Variants of a minibinder against a spore cortex-lytic protein

The starting design was a 63-residue minibinder that laid its first helix, a loop and two strands against a surface made mostly of target strands. The target was a spore cortex-lytic protein from Eubacteriales, possibly a single domain of it.

Target sequence: MASIGTIVTRVYTSRAQLPVPGATVAVTQRAGGGRHTLLALRVTDENGRTAPIRVATPEPSASESPGTESPFAVCDIWVEVPGYEMLLVENVQVFPNTETLQELELIPLPEQTSSSTRGEIVDIPPQDL

Starting binder sequence: PKTIKVKTRKELEKVAEKYENPTKDVEITAGGEKTEDYRVPLMLRVTYPDGEIVDILLIEDLN

Folding the sequences together gives this model.
């Protein structure tokens, strides 16, 4: 029988330690074979925080044989917002009946930056047609 | 494959809620397609057990 833990994230910029609103945060779990399942996708509020994300977790004391199950769930967290490098944090542990605050530090992209002109992101010709 | 296009991150959040399901595999891609008129900063690719694929694209207009 599974329990529930929660993740709350706080997304902020490395440069000024300011919250980053409007960032997309996705929480996933690996499903074997290089695949992932989506647990939640949320957008950060004005304080850089997401609504709580519920994650199913093992019942560490009630049900599991030794060695067959970790006492926590493991998730990956993805953050994307224009103007910042995409962030992936792997192997976040979530414990039953516990809220985990995950601090997520984004690195600003070089000035430029209105959204688009990224000819500099050129692994491929800037004008893909 | 089916493609769903959304224009806002709030709409993406709402659409993605339908795919929060452990029996479906989801791939997330950032920094996708870009043209002079739009870019696709995020794509979710959902694969169903029967092999059907749904792509959900966040489209940002550049003009």
């Amino acid at each position: 029988m599974a329990s529930i833990g929660t993740i709350v994230t706080r997304v902020y910029t490395s440069r000024a330690q300011l919250p980053v609103p409007g960032a997309t945060v996705a929480v996933t779990q690996r499903a074997g074979g290089g695949r992932h399942t989506l647990l939640a996708l949320r957008v950060t509020d004005e304080n850089g925080r997401t609504a709580p994300i519920r994650v199913a977790t093992p019942e560490p004391s009630a049900s599991e044989s030794p060695g067959t199950e970790s006492p926590f769930a493991v998730c990956d967290i993805w953050v994307e917002v224009p103007g910042y490098e995409m962030l992936l944090v792997e192997n976040v542990q979530v414990f039953p009946n516990t809220e985990t605050l995950q601090e997520l530090e984004l690195i600003p992209l070089p000035e430029q930056t209105s959204s688009s002109t990224r000819g500099e992101i050129v692994d491929i010709p800037p004008q893909d047609l | 494959p089916k493609t769903i296009k959304v224009k806002t991150r709030k709409e993406l959040e709402k659409v993605a809620e339908k795919y929060e399901n452990p029996t479906k595999d989801v791939e997330i891609t950032a920094g996708g397609e870009k043209t002079e008129d739009y870019r696709v900063p995020l794509m979710l690719r959902v694969t169903y057990p029967d092999g059907e694929i749904v792509d959900i694209l966040l489209i940002e207009d550049l003009n």

All structures and binding effects here came from computation, not from laboratory measurement.

On the binder's helix, Arg9 formed a salt bridge with target Glu80, while Leu12, Glu13 and Ala16 gathered around target Leu41. Binder Glu20, in the loop, paired with target Arg42. Along the binder's second strand, Asp25 paired with target Arg35, Val26 made a backbone hydrogen bond with target His36, Ile28 lay against target Thr28 and Trp78, and Ala30 met target Met86. From its third strand, Pro41, Leu42 and Leu44 rested on target Glu80, Thr24 and Leu41, respectively.

Binding-wise, the N21D/I28R mutant was predicted to be severely impaired relative to the start. Binder Asn21, in a loop, had only grazed target Thr37 and Leu38, whereas Ile28 had covered target Thr28 and Trp78. The mutant could not be placed reliably. A long, charged arginine may have suited that largely nonpolar patch poorly, though the swaps were not separated. The start remained the running best.

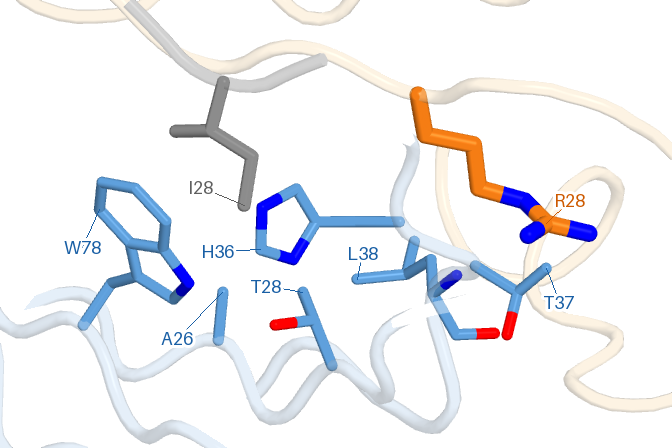
I28R overlaid on the earlier pose, with the old side chain gray, the new one orange, and target residues including Thr28, Leu38 and Trp78 blue. Only one of the repeated predictions is pictured each time, with dashes for its possible hydrogen bonds; only those that persist from model to model count as bonds in the text.

Under D25Y/A30P, the modelled interface became much stronger. Binder Tyr25 gave up the salt bridge to target Arg35 but lay against both Arg35 and Ala31, plausibly because a ring offers a broad surface to their nonpolar parts. Binder Pro30 kept alanine's contact with target Met86. Binder Val26 also settled against target His36, and binder Pro41 against target Pro82. Neither swap could take sole credit, and both entered the running best.

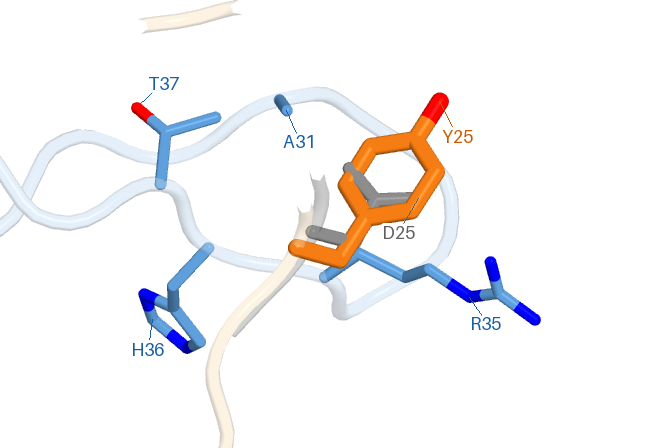
D25Y beside target Ala31, Arg35, His36 and Thr37.

R9K/L12Q/I28W seemed to diminish predicted affinity sharply and was dropped. Binder Arg9 had hydrogen-bonded to target Thr24 and the Glu80 backbone as well as making its salt bridge, a network that lysine's single amine would probably struggle to reproduce. Gln12 brought a polar group to the binder position facing target Leu41, and Trp28 added bulk opposite target Trp78. No dependable binding arrangement emerged to show which mattered.

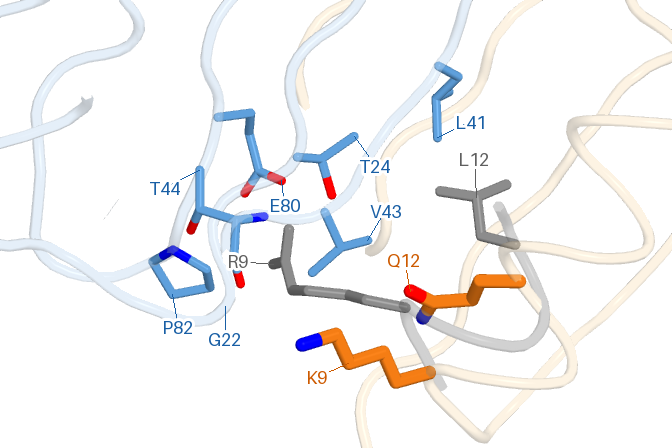
R9K and L12Q overlaid on the earlier pose, near target Thr24, Leu41, Val43 and Glu80.

The binder was altered by E13Y/I28E/P30F, and its predicted grip was greatly loosened. Binder Glu13 had lain along target Leu41, Arg42 and Val43 and hydrogen-bonded to the Val43 backbone, while binder Ile28 and Pro30 had met target Trp78 and Met86. The mutant's placement was uncertain. A charge beside Trp78 or crowding by either new ring could have been responsible, and none of the swaps was kept.

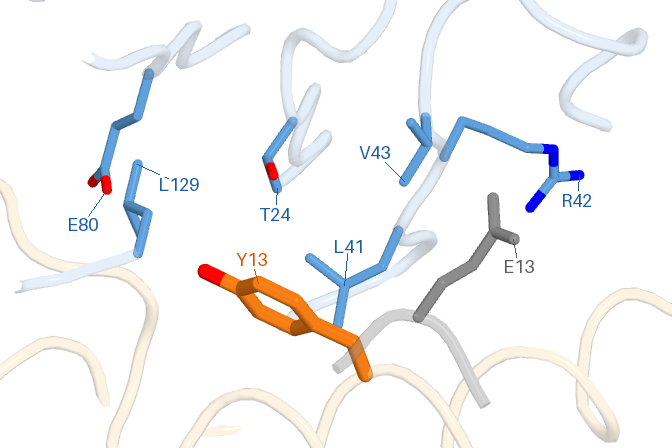
E13Y with target residues including Leu41, Arg42 and Val43.

For the A16L/R39Q/L42V mutant, computed binding was far worse, and the running best stood. Binder Ala16 had sat against target Leu41, where a leucine might not have had room. On the binder's third strand, Arg39 had leaned on target Pro82 and Leu42 on target Thr24 and Glu80, and both replacements were shorter. Without a trustworthy model of the complex, crowding and lost reach remained guesses.

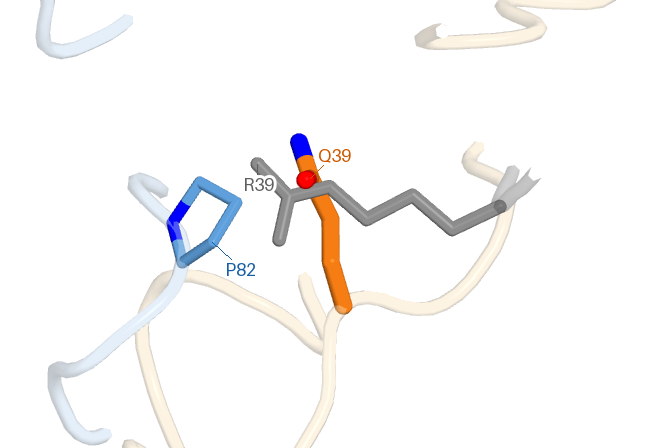
R39Q overlaid on the earlier pose, beside target Pro82.

In binding terms, K10M/V26L/L42T was predicted to be badly impaired and was set aside. On the binder's helix, Lys10 had only brushed target Val43. Binder Val26 had fitted against target His36, Thr37 and Leu38, and leucine, which favors strands less than valine, may have unsettled the backbone pairing there. Threonine also made binder position 42 smaller and more polar. The mutant had no clear docking position in which to check either idea.

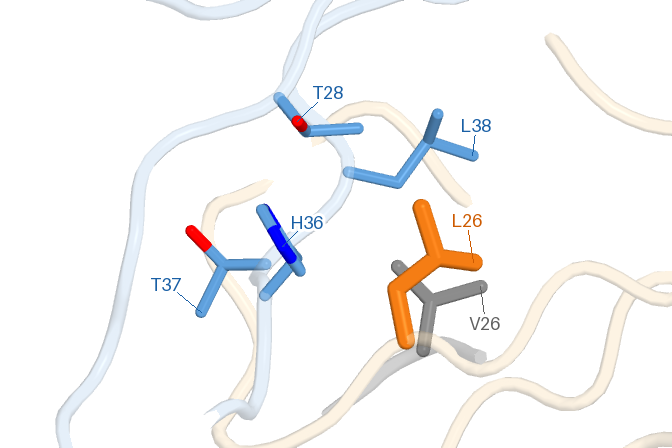
V26L among target Thr28, His36, Thr37 and Leu38.

Under L12A/Y25N, the interface was expected to become much weaker. Both swaps trimmed binder side chains that had supplied contact surface, Leu12 against target Leu41 and Tyr25 against target Ala31 and Arg35. Thinner packing at two separate places was a reasonable explanation, although the new contacts could not be established. The running best still carried only D25Y/A30P.

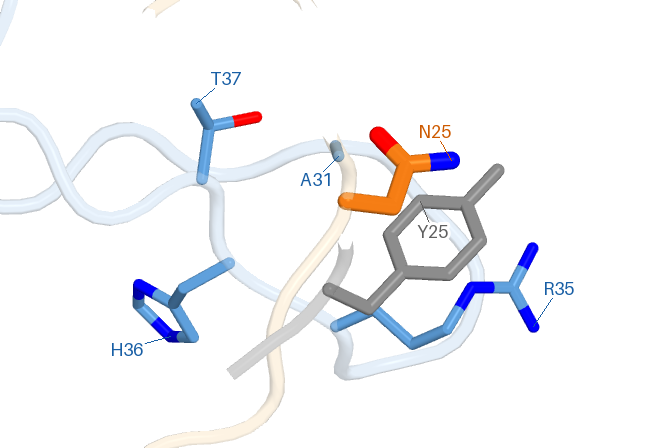
Y25N beside target Ala31, Arg35, His36 and Thr37.

E13Q appeared to enhance predicted affinity and joined the running best. Binder Gln13 kept the hydrogen bond to the target Val43 backbone and still lay along Leu41 and Arg42, though it no longer packed against Val43. The gain belonged to this swap alone, but no added contact explained it. Perhaps a neutral amide was less costly than a carboxylate to bury partly against the target's backbone.

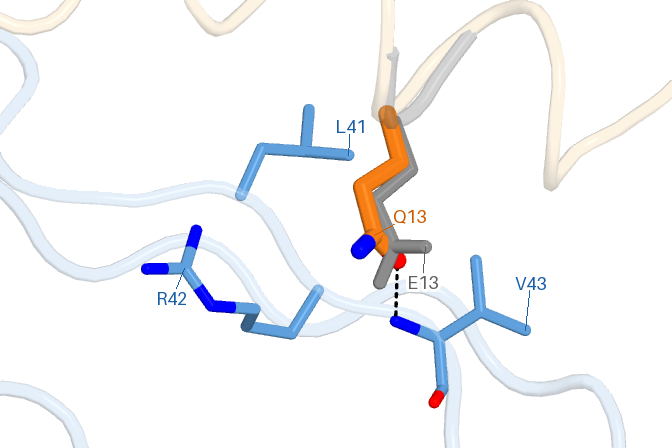
E13Q alongside target Leu41, Arg42 and Val43.

The binder was changed by L44I, which loosened its modelled grip. Binder Leu44 had rested on target Leu41, whereas Ile44 scarcely reached it, and binder Pro41 lost its contact with target Pro82. Isoleucine branches closer to the backbone while being similarly hydrophobic, so shape was the likely difference. Leucine was retained.

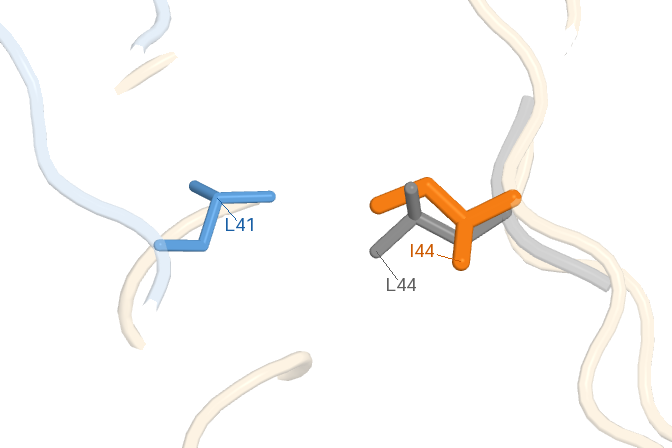
L44I next to target Leu41.

For L12V/L42A, the interface was predicted to bind far worse, and the pair was discarded. The binder's two leucines had reached target Leu41 from the helix and target Thr24 and Glu80 from the third strand. Their smaller replacements yielded no convincing complex. Since both remained nonpolar, the result suggested that size or shape mattered at one or both positions.

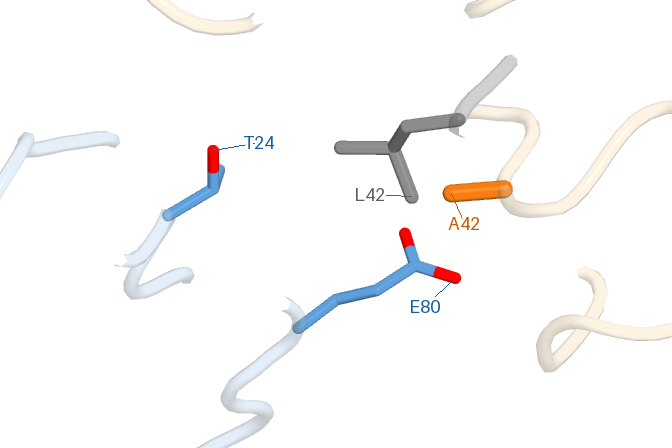
L42A opposite target Thr24 and Glu80.

Binding-wise, E20T/P30I/G31I was impaired in the prediction and was not carried forward. Binder Thr20 still met target Leu38 and Leu39 but lost glutamate's contact with Ala40, its hydrogen bond to the Leu41 backbone and its salt bridge with Arg42. Binder Asn21 also lost a backbone hydrogen bond with target Leu38, and binder Leu44 came off target Leu41. These losses may have outweighed the wider reach of binder Ile30, which spanned target Trp78, Glu80 and Met86. Binder loop position 31 made no lasting target contact before or after.

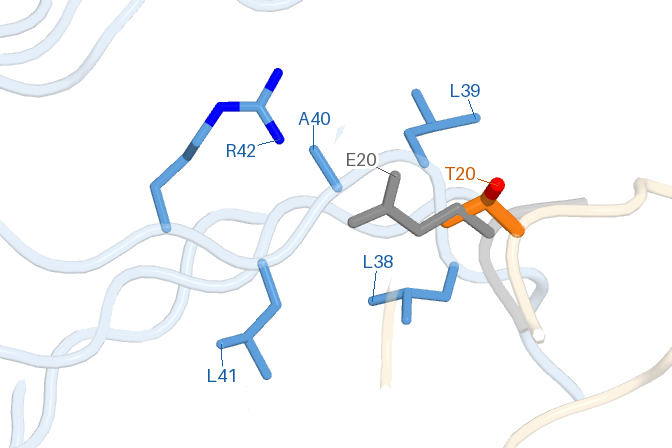
E20T along the target stretch from Leu38 to Arg42.

Under P22E/G31F, the computed interface became weaker, leaving the running best unchanged. Both swaps lay in binder loops. Pro22 had skimmed target Thr37, Glu22 skimmed target Thr37 and Leu38, and neither Gly31 nor Phe31 engaged the target steadily. Elsewhere, binder Tyr25 gained target Thr37 and binder Leu44 lost target Leu41. The contacts explained little, but replacing proline and glycine may have altered the loops' preferred shapes.

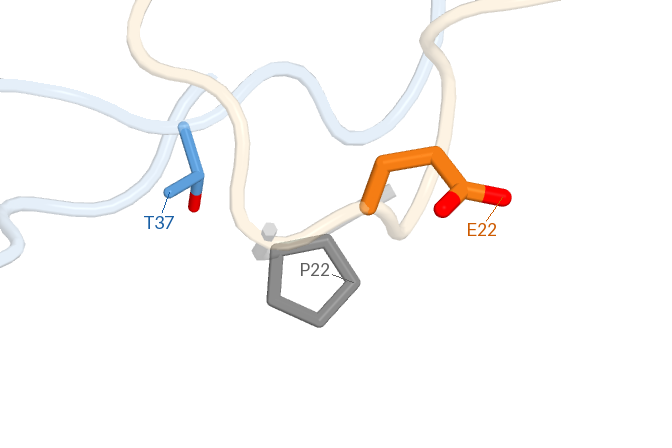
P22E near target Thr37.

I28L/R39P seemed to cut modelled affinity steeply and was rejected. Binder Leu28 lost isoleucine's contact with target Trp78 and only grazed target Thr28, while binder Pro39 lost arginine's contact with target Pro82. The binder shifted, costing Arg9 its hydrogen bond to the target Glu80 backbone and Leu42 its contact with target Thr24. Proline lacks a backbone amide hydrogen and may have distorted the third strand, so the loss could not be assigned to Leu28 alone.

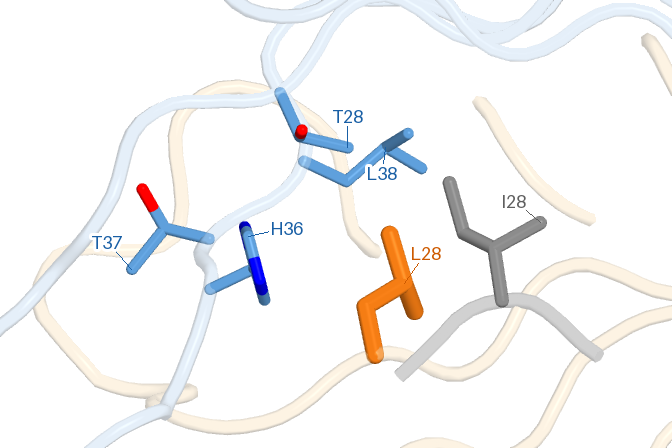
I28L with the old binder overlaid on the new pose, near target Thr28, His36, Thr37 and Leu38.

The binder was altered by L12E/L42F, and its expected hold on the target became much looser. Binder Glu12 stayed against target Leu41 and added a hydrogen bond to target Thr24, and binder Phe42 kept leucine's contacts with target Thr24 and Glu80. However, the binder moved, and its Pro41 left target Pro82. Burying a charge or accommodating a larger ring may have cost more than the new bond returned. Neither swap was kept.

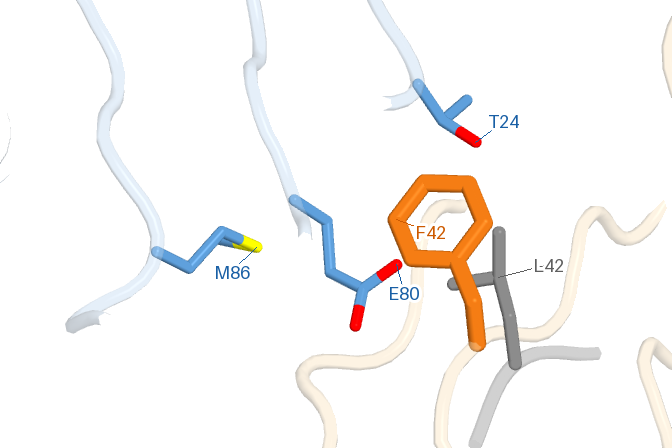
L42F with target Thr24, Glu80 and Met86.

For K24Y/P30K/P41L, the interface was predicted to bind better, and all three swaps entered the running best. In a binder loop, Tyr24 brushed target His36 and Thr37 as lysine had. Binder Lys30 kept the contact with target Met86, presumably through its hydrocarbon stem, while the binder's new Leu41 only skimmed target Glu80 and Pro82, the latter previously covered by proline. Binder Tyr25 gained target Thr37, but binder Arg39 and Leu44 lost their packing against the target. These contacts did not clearly account for the gain.

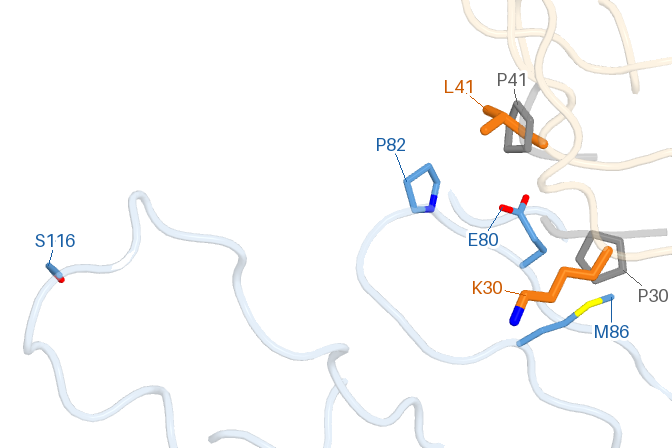
P30K and P41L with target residues including Glu80, Pro82 and Met86.

As for binding, R9H/K10F was predicted to be heavily impaired and was dropped. Binder His9 kept the hydrogen bond to target Thr24 and the contact with target Val43, but lost both the salt bridge and the backbone hydrogen bond to target Glu80. Binder Phe10 sat more firmly on target Val43 than lysine had. Histidine is shorter than arginine and mostly neutral, which made the lost Glu80 links the likeliest cause.

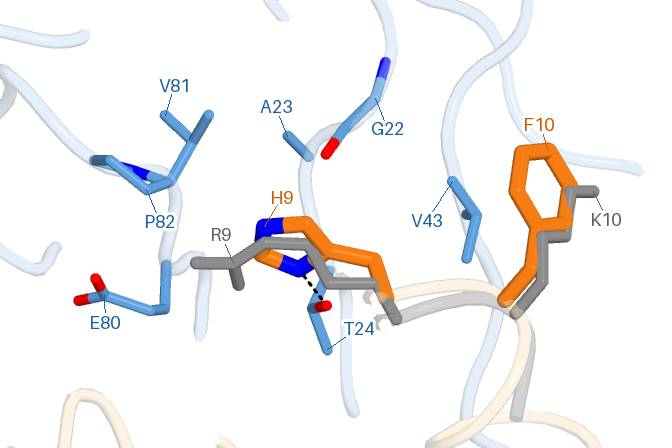
R9H and K10F near target Thr24, Val43, Glu80 and Pro82.

The best design overall carried E13Q/K24Y/D25Y/A30K/P41L. It had a confidently modelled interface and was predicted to bind far better than the start.

Final binder sequence: PKTIKVKTRKELQKVAEKYENPTYYVEITKGGEKTEDYRVLLMLRVTYPDGEIVDILLIEDLN

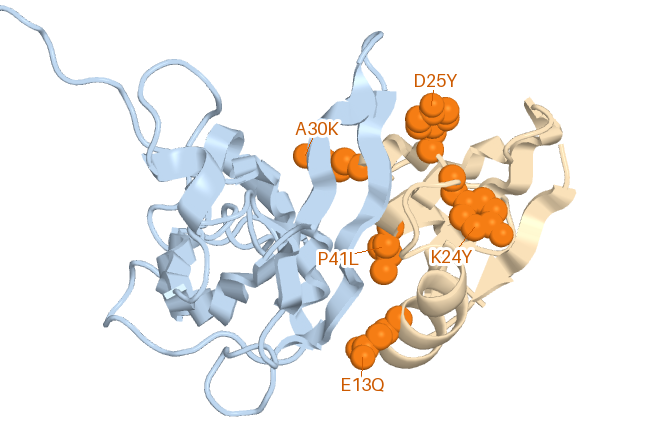
The whole final complex, with the target pale blue, the binder pale orange and the side chains that differ from the start as orange spheres.

The predictions favored a binder that surrounded target Leu41 with nonpolar side chains, leucine at 12 and alanine at 16, and flanked them with long polar ones. These were arginine at 9 for target Thr24 and Glu80, neutral glutamine at 13 for the target Val43 backbone, and glutamate at 20 for target Arg42 and the Leu41 backbone. On the binder's strands, they favored tyrosine at 25 against target Arg35, valine at 26 paired with target His36, isoleucine at 28 against target Trp78, leucine at 42 against target Thr24 and Glu80, and leucine over isoleucine at 44. Binder position 30 reached target Met86 with several kinds of side chain.

The predictions argued against shortening binder Arg9 or Glu20, changing the size or polarity of binder Leu12, Ile28 or Leu42, and placing proline at 39 or bulk at 31. Only the preferences at 13 and 44 rested on single swaps, and the rest were inferred from contacts and combined mutants.